Replacements in a minibinder against a dinitrogenase iron-molybdenum cofactor biosynthesis domain-containing protein

Target sequence: MKVAVTTSGEDLSGPVEPHFGRCPCFIVVDLETMEFEIIQNTAVSSAHGAGIAAAQLVASRGVKAVLTGNVGPNAYSALSSSGIKIVTGVSGIVEDAVRRFSSGELQSVSGPTVGGHFGTGRRGRGGGRRQGF

Starting binder sequence: SEEAYEPFERVMDNALRRYFKLKEKAKRGEVSESRLRSQLNQIIELVKKNPELFEEYLRRKAQQ

The two are predicted to dock like this:
Amino acid sequence: MKVAVTTSGEDLSGPVEPHFGRCPCFIVVDLETMEFEIIQNTAVSSAHGAGIAAAQLVASRGVKAVLTGNVGPNAYSALSSSGIKIVTGVSGIVEDAVRRFSSGELQSVSGPTVGGHFGTGRRGRGGGRRQGF
Amino acid sequence: SEEAYEPFERVMDNALRRYFKLKEKAKRGEVSESRLRSQLNQIIELVKKNPELFEEYLRRKAQQ
Repeated sequence: MKVAVTTSGEDLSGPVEPHFGRCPCFIVVDLETMEFEIIQNTAVSSAHGAGIAAAQLVASRGVKAVLTGNVGPNAYSALSSSGIKIVTGVSGIVEDAVRRFSSGELQSVSGPTVGGHFGTGRRGRGGGRRQGF
Repeated sequence: SEEAYEPFERVMDNALRRYFKLKEKAKRGEVSESRLRSQLNQIIELVKKNPELFEEYLRRKAQQ
């Protein structure tokens, strides 16, 4: 089973990035082997479709879940229609997030989460943008 | 616009930094040519999708 985490890092010790469609890259992790691949977010500047294009990008890698800070409505719809579980409110280190997901400590959501997470960042903008409103 | 440029700059900086690290590893036999080519192809895709942002990127980097 593979999961994608939004990140700006180069490996499992990198940080979770807060915004799904605007992150620099995705780290795709095989939960059985912990092997990983870094995927650049080549869709980042799609003005009206960055979330949809990012969702298509990660879906093409056969992931079953996405771990991220927040996800907009278009990205949520595209991920959900591809059968991909969506876990939001995720921060900290990629490896910790993957481990918590594997152990069942993280819950998928049933709707988009744009900027509404209390005590965390409000919107994706290079590092530290997961601040609350 | 700056809203489109900032995320593009972050991705481009990250992608180029990773490419040159992989290139050095490939010289030492630590990374396959296939992996290096995959990274390069992603950079090419980013540039092809965003030609005006890439021109602005080069312009700003030349001023540094």

All structures and binding effects below were computed rather than measured, and would need confirming by experiment.

1. The first step made P7D and R35K in the starting binder. Pro7, in helix 1, had only grazed target Arg22 and Val44, and Arg35, in helix 2, had no lasting contact. Adding the pair was predicted to make binding tighter. Asp7 lay against target Arg22 and formed a salt bridge, binder Gln39 reached target Gln40, and Lys35 stayed unengaged. The new charge pair was the likeliest reason, though neither replacement was tried alone. Both were carried into the running best.

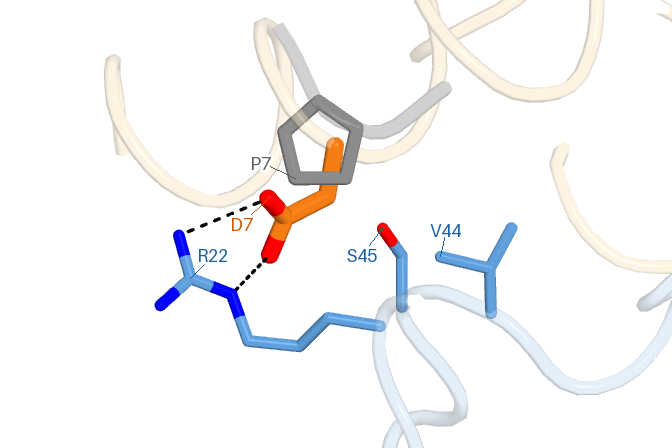
P7D beside target Arg22, Val44 and Ser45, with the old side chain gray, the new one orange and target residues blue. In every panel, a dashed line is a polar contact in that particular model; a bond that most other predictions lack is treated as absent in the text.

2. E3Y and Q42T replaced Glu3 in helix 1, which had a salt bridge to target Arg22, and Gln42 in helix 2, which rested on target Gln40 and hydrogen-bonded to its backbone. The computed outcome was a loss of binding. Tyr3 hardly reached Arg22, and Thr42 touched Gln40 without the bond. Binder Ala15 and Gln39 also left Gln40, and binder Glu45 lost its bond to target Thr42. Removing two polar anchors probably loosened the fit. Neither replacement was kept.

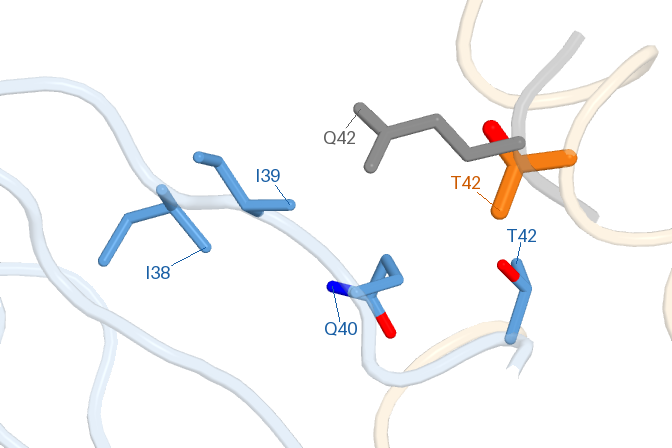
Q42T with target Ile38, Ile39, Gln40 and Thr42.

3. E3R and Q42I changed the same partners of target Arg22 and Gln40. The pair likely made a far looser binder than the running best and was dropped. No reliable bound arrangement emerged, so the cause was uncertain. Binder Arg3 may have repelled Arg22, and isoleucine had no side-chain group able to bond to the target backbone.

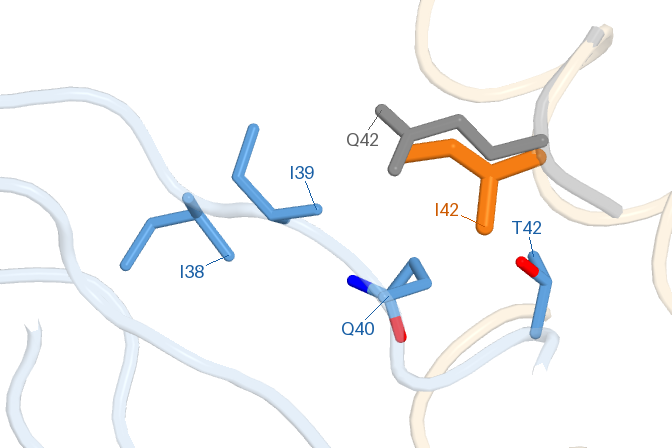
Q42I laid onto the earlier design's pose, near target Ile38, Ile39, Gln40 and Thr42.

4. A15S and Q42H altered two residues that met target Gln40, Ala15 from helix 1 and Gln42 from helix 2. Placed in the running best, they shifted predicted binding very unfavorably and were discarded. The binder could not be positioned with confidence. A rigid histidine ring may have been unable to reproduce glutamine's bond to the target strand, but the two effects were not separable.

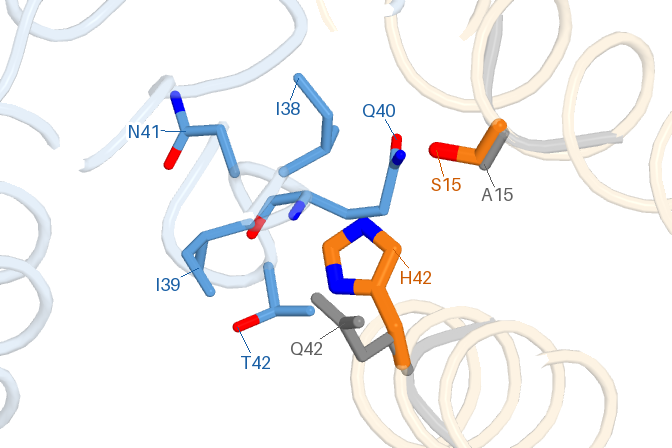
Q42H and A15S laid onto the earlier design's pose, along target Ile38 to Thr42.

5. D7Q and E45S replaced Asp7, paired with target Arg22, and Glu45 of helix 2, which touched and hydrogen-bonded to target Thr42. Adding them was expected to make binding much weaker. Gln7 contacted target Arg22 and Val44 without a salt bridge, and the short Ser45 scarcely met Thr42. New bonds from binder Lys49 and Asn50 to target Thr42 and Ser45 apparently did not make up for the two carboxylates. The running best stood.

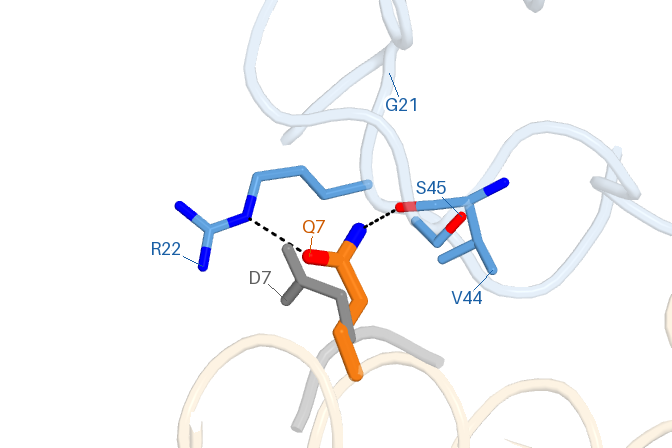
D7Q with target Gly21, Arg22, Val44 and Ser45.

6. E6K and N14H both fell in helix 1. Glu6 had no regular partner, while Asn14 touched target Pro24 and bonded to the backbone of target Ser8. The modelled outcome was a gain in binding. His14 nestled against target Ser8, Pro24 and Cys25 and hydrogen-bonded to the target's Gly9 backbone and Gln40. Lys6 made no lasting contact. The imidazole ring plausibly filled this site more fully while satisfying its polar groups, although it was not tested alone. Both replacements were kept.

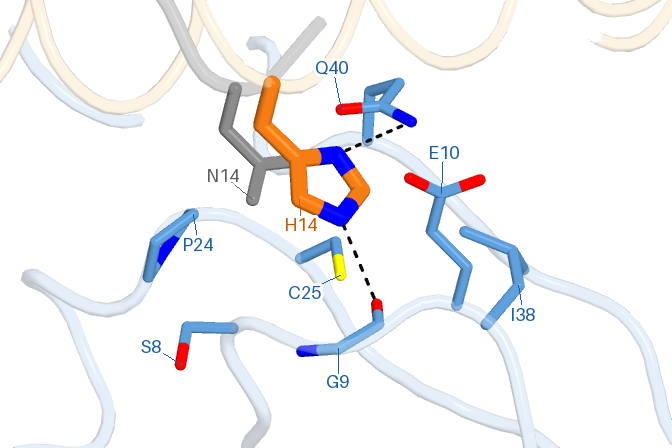
N14H among target Ser8, Gly9, Pro24, Cys25 and Gln40.

7. A15Q and E45A changed Ala15, which sat against target Gln40, and Glu45, which lay on target Thr42. They likely made a much looser binder and were not retained. With no dependable model of the complex, contacts offered no explanation. Glutamine may have crowded the space at position 15, while alanine at 45 may have fallen short of Thr42.

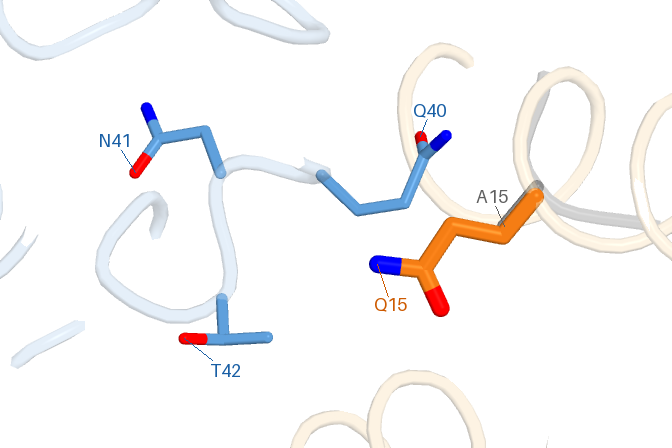
A15Q with target Gln40, Asn41 and Thr42.

8. R18G and L46F replaced Arg18 of helix 1, which lay across target Glu10 and Ile38, and Leu46 of helix 2, which touched target Thr42. In the running best, they shifted computed binding sharply for the worse. Gly18 kept only a trace of contact with Glu10, while Phe46 reached both Thr42 and target Val44. New bonds to the target backbone appeared elsewhere, but binder Arg10 lost its salt bridge to target Glu17, and binder Glu45 left Thr42. Glycine probably cost both packing and helix stability, and the larger ring may have displaced its neighbors. Both were dropped.

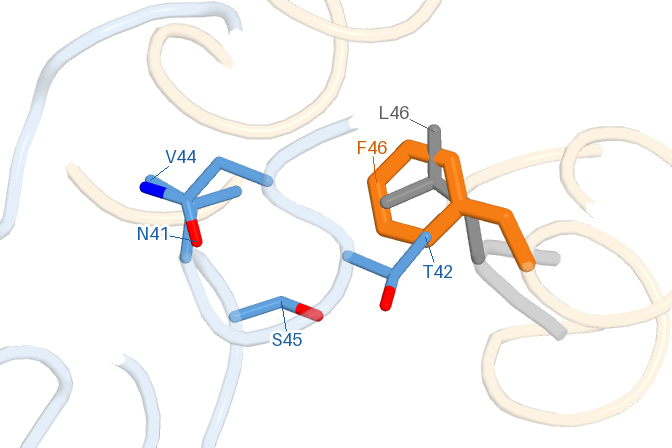
L46F with target Asn41, Thr42, Val44 and Ser45.

9. N41D and K49N were made in helix 2, where Asn41 had no steady partner and Lys49 only brushed target Thr42. Adding them was predicted to tighten binding. Asn49 hydrogen-bonded to the Thr42 backbone, while Asp41 stayed free of the target. Binder Asn50 also bonded to the backbone of target Val44, and the backbone of binder Ala4 to target Ser45. The shorter amide may have let this target loop settle closer, though a contribution from Asp41 was not excluded. Both entered the running best.

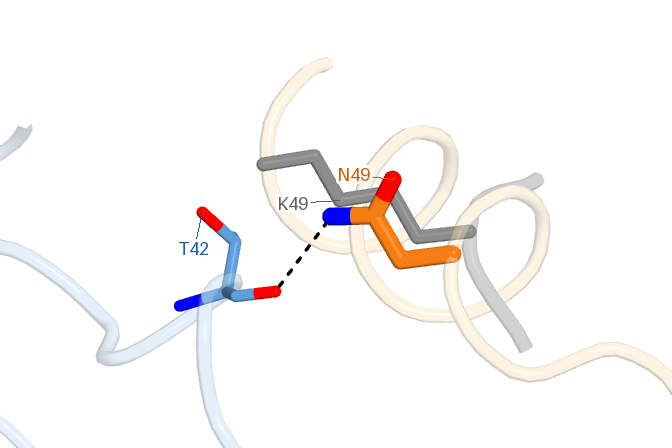
K49N beside target Thr42.

10. E45D and L46F changed two neighbors that both rested on target Thr42. The predicted outcome was a loss of binding. Asp45 hardly reached Thr42, and although Phe46 added contact with target Val44, the hydrogen bonds of binder Ala4 and Asn49 disappeared. A shorter acid beside a bulkier ring seemed to disturb the seating of the target loop. The pair was set aside.

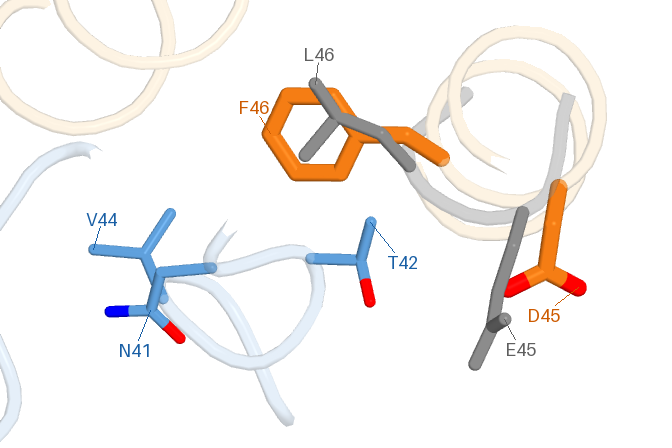
L46F and E45D with target Asn41, Thr42 and Val44.

11. R10K and E45P replaced Arg10 of helix 1, which paired with target Glu17 and leaned on target Pro24, and Glu45, which touched target Thr42. The result was likely a looser binder than the running best. Lys10 lost the salt bridge and only skimmed Pro24, Pro45 had no lasting contact, and binder Asn49 and Asn50 lost their bonds to the target backbone. Positive charge alone apparently could not match arginine's reach, and proline may have distorted helix 2. Neither was kept.

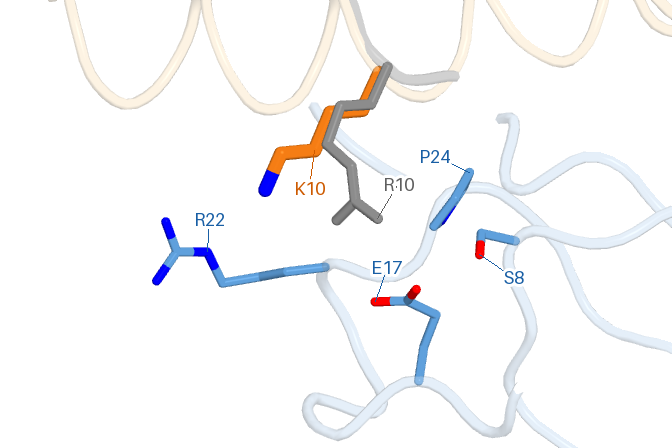
R10K with target Ser8, Glu17, Arg22 and Pro24.

12. V11L and L16V were both in helix 1. Val11 had fitted among target Pro24, Asn41 and Val44, whereas Leu16 had no regular target contact. Placed in the running best, the pair moved predicted binding steeply downward and was rejected. No trustworthy pose was obtained. Leucine may have been too large for the valine's niche, or the β-branched Val16 may have unsettled the helix.

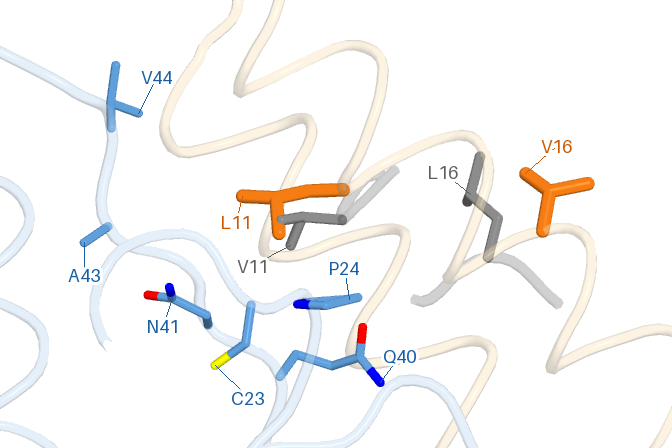
V11L and L16V with target Cys23, Pro24, Asn41 and Val44.

13. A15S and Q42G returned to the two binder residues resting on target Gln40. Adding them was expected to weaken binding. Ser15 and binder Gln39 hydrogen-bonded to Gln40, but binder His14 lost its own bond there, and Gly42 made almost no contact. The new bonds apparently did not repay the loss of glutamine's hold on the target strand. The running best was unchanged.

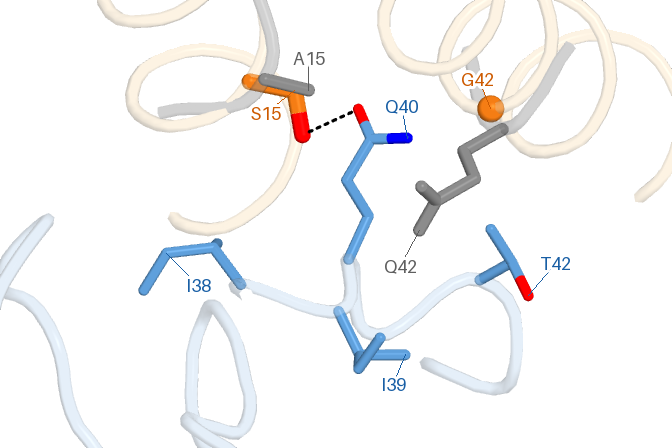
Q42G and A15S with target Ile38, Ile39, Gln40 and Thr42.

14. Q42L and N50Y replaced two amides bonded to the target backbone, Gln42 at target Gln40 and the loop residue Asn50 at target Val44. The computed outcome was a large loss of binding, and both were dropped. The complex was too uncertain for contacts to be read. Leucine could not supply glutamine's side-chain bond, a plausible cost, but the tyrosine's share was unknown.

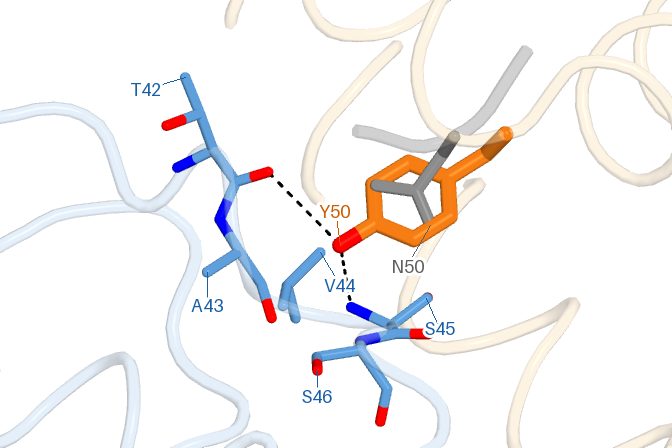
N50Y along target Thr42 to Ser46.

15. H14F and R18L came next. His14 had bonded to target Gln40 and the backbones of target Ser8 and Gly9, also touching Pro24 and Cys25, while Arg18 lay on target Glu10 and Ile38. The pair likely made the binder looser. Phe14 made broad contact but no hydrogen bonds, and Leu18 retained both of arginine's partners. Nonpolar bulk seemed a poor substitute for histidine's bonds, and losing positive charge near Glu10 may have contributed. Neither was carried forward.

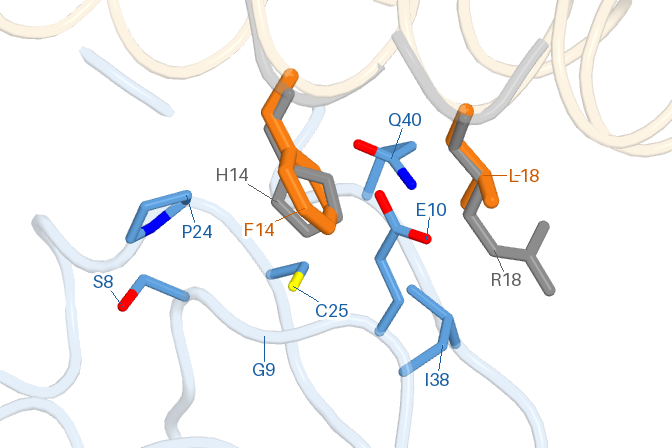
H14F and R18L with target Ser8, Gly9, Glu10, Ile38 and Gln40.

16. H14F was then paired with N49E, replacing His14 at target Ser8, Gly9 and Gln40, and Asn49 at the target Thr42 backbone. In the running best, they shifted modelled binding very unfavorably. Phe14 again made contact without bonding, Glu49 only grazed Thr42, and binder Asn50 lost its bond to target Val44. The larger loss than in step 15 suggested that N49E cost more than R18L, perhaps because a carboxylate cannot donate a hydrogen bond. Both were discarded.

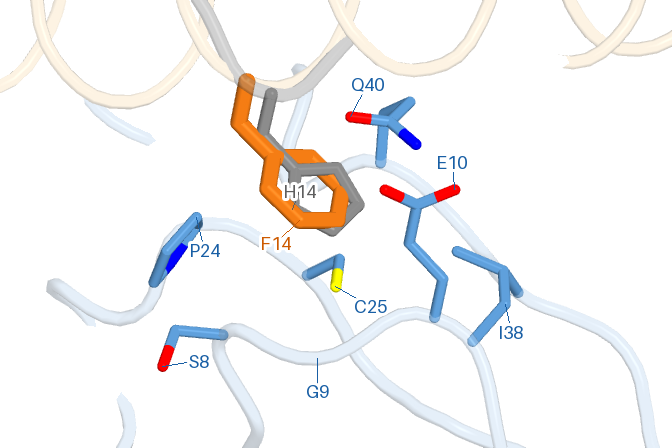
H14F among target Ser8, Gly9, Pro24, Cys25 and Gln40.

17. D7N and N50Y replaced Asp7, the salt-bridge partner of target Arg22, and Asn50, bonded to the target Val44 backbone. Adding them was predicted to make binding far weaker. Asn7 scarcely touched the target, whereas Tyr50 hydrogen-bonded along the target backbone from Thr42 to Ser46 and lay against Ala43 and Ser45. As in step 5, losing the charge at position 7 was a likely cause, although the tyrosine may also have hurt despite its contacts. The pair was not kept.

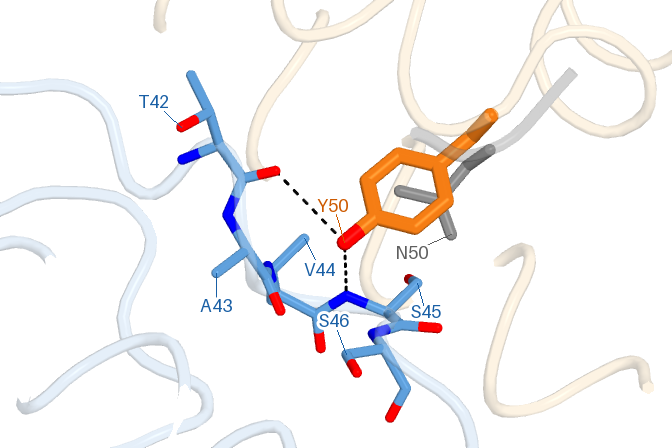
N50Y with target Thr42, Ala43, Val44, Ser45 and Ser46.

The best design overall came from step 9. It carried E6K, P7D, N14H, R35K, N41D and K49N, had a confidently modelled interface, and was predicted to bind far better than the start.

Final binder sequence: SEEAYKDFERVMDHALRRYFKLKEKAKRGEVSESKLRSQLDQIIELVKNNPELFEEYLRRKAQQ

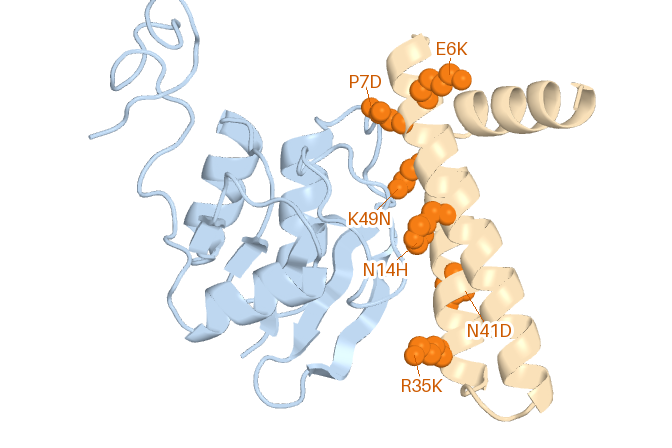
The final complex, with the target pale blue, the binder pale orange and side chains that differ from the start as orange spheres.

On binder helix 1, the predictions favored charges complementary to the target's loops: Asp7 for target Arg22, Arg10 for target Glu17, and Arg18 and the unvaried Lys21 near target Glu10. They favored a ring able to hydrogen-bond at position 14, as histidine did with target Ser8, Gly9 and Gln40, flanked by compact Val11 and Ala15. On helix 2 and the following loop, they favored amides that bonded to the target backbone, with binder Gln42, Asn49 and Asn50 meeting target Gln40, Thr42 and Val44, respectively. Binder Glu45 and Leu46 completed the fit around Thr42.

Since replacements came in pairs, these preferences remained inferences. Predicted binding fell in designs that neutralized position 7, enlarged 11, 15 or 46, shortened 45, replaced Gln42, or put glycine or proline on the contacting helix faces. Aromatic rings that widened contact while salt bridges or hydrogen bonds were lost brought no predicted gain.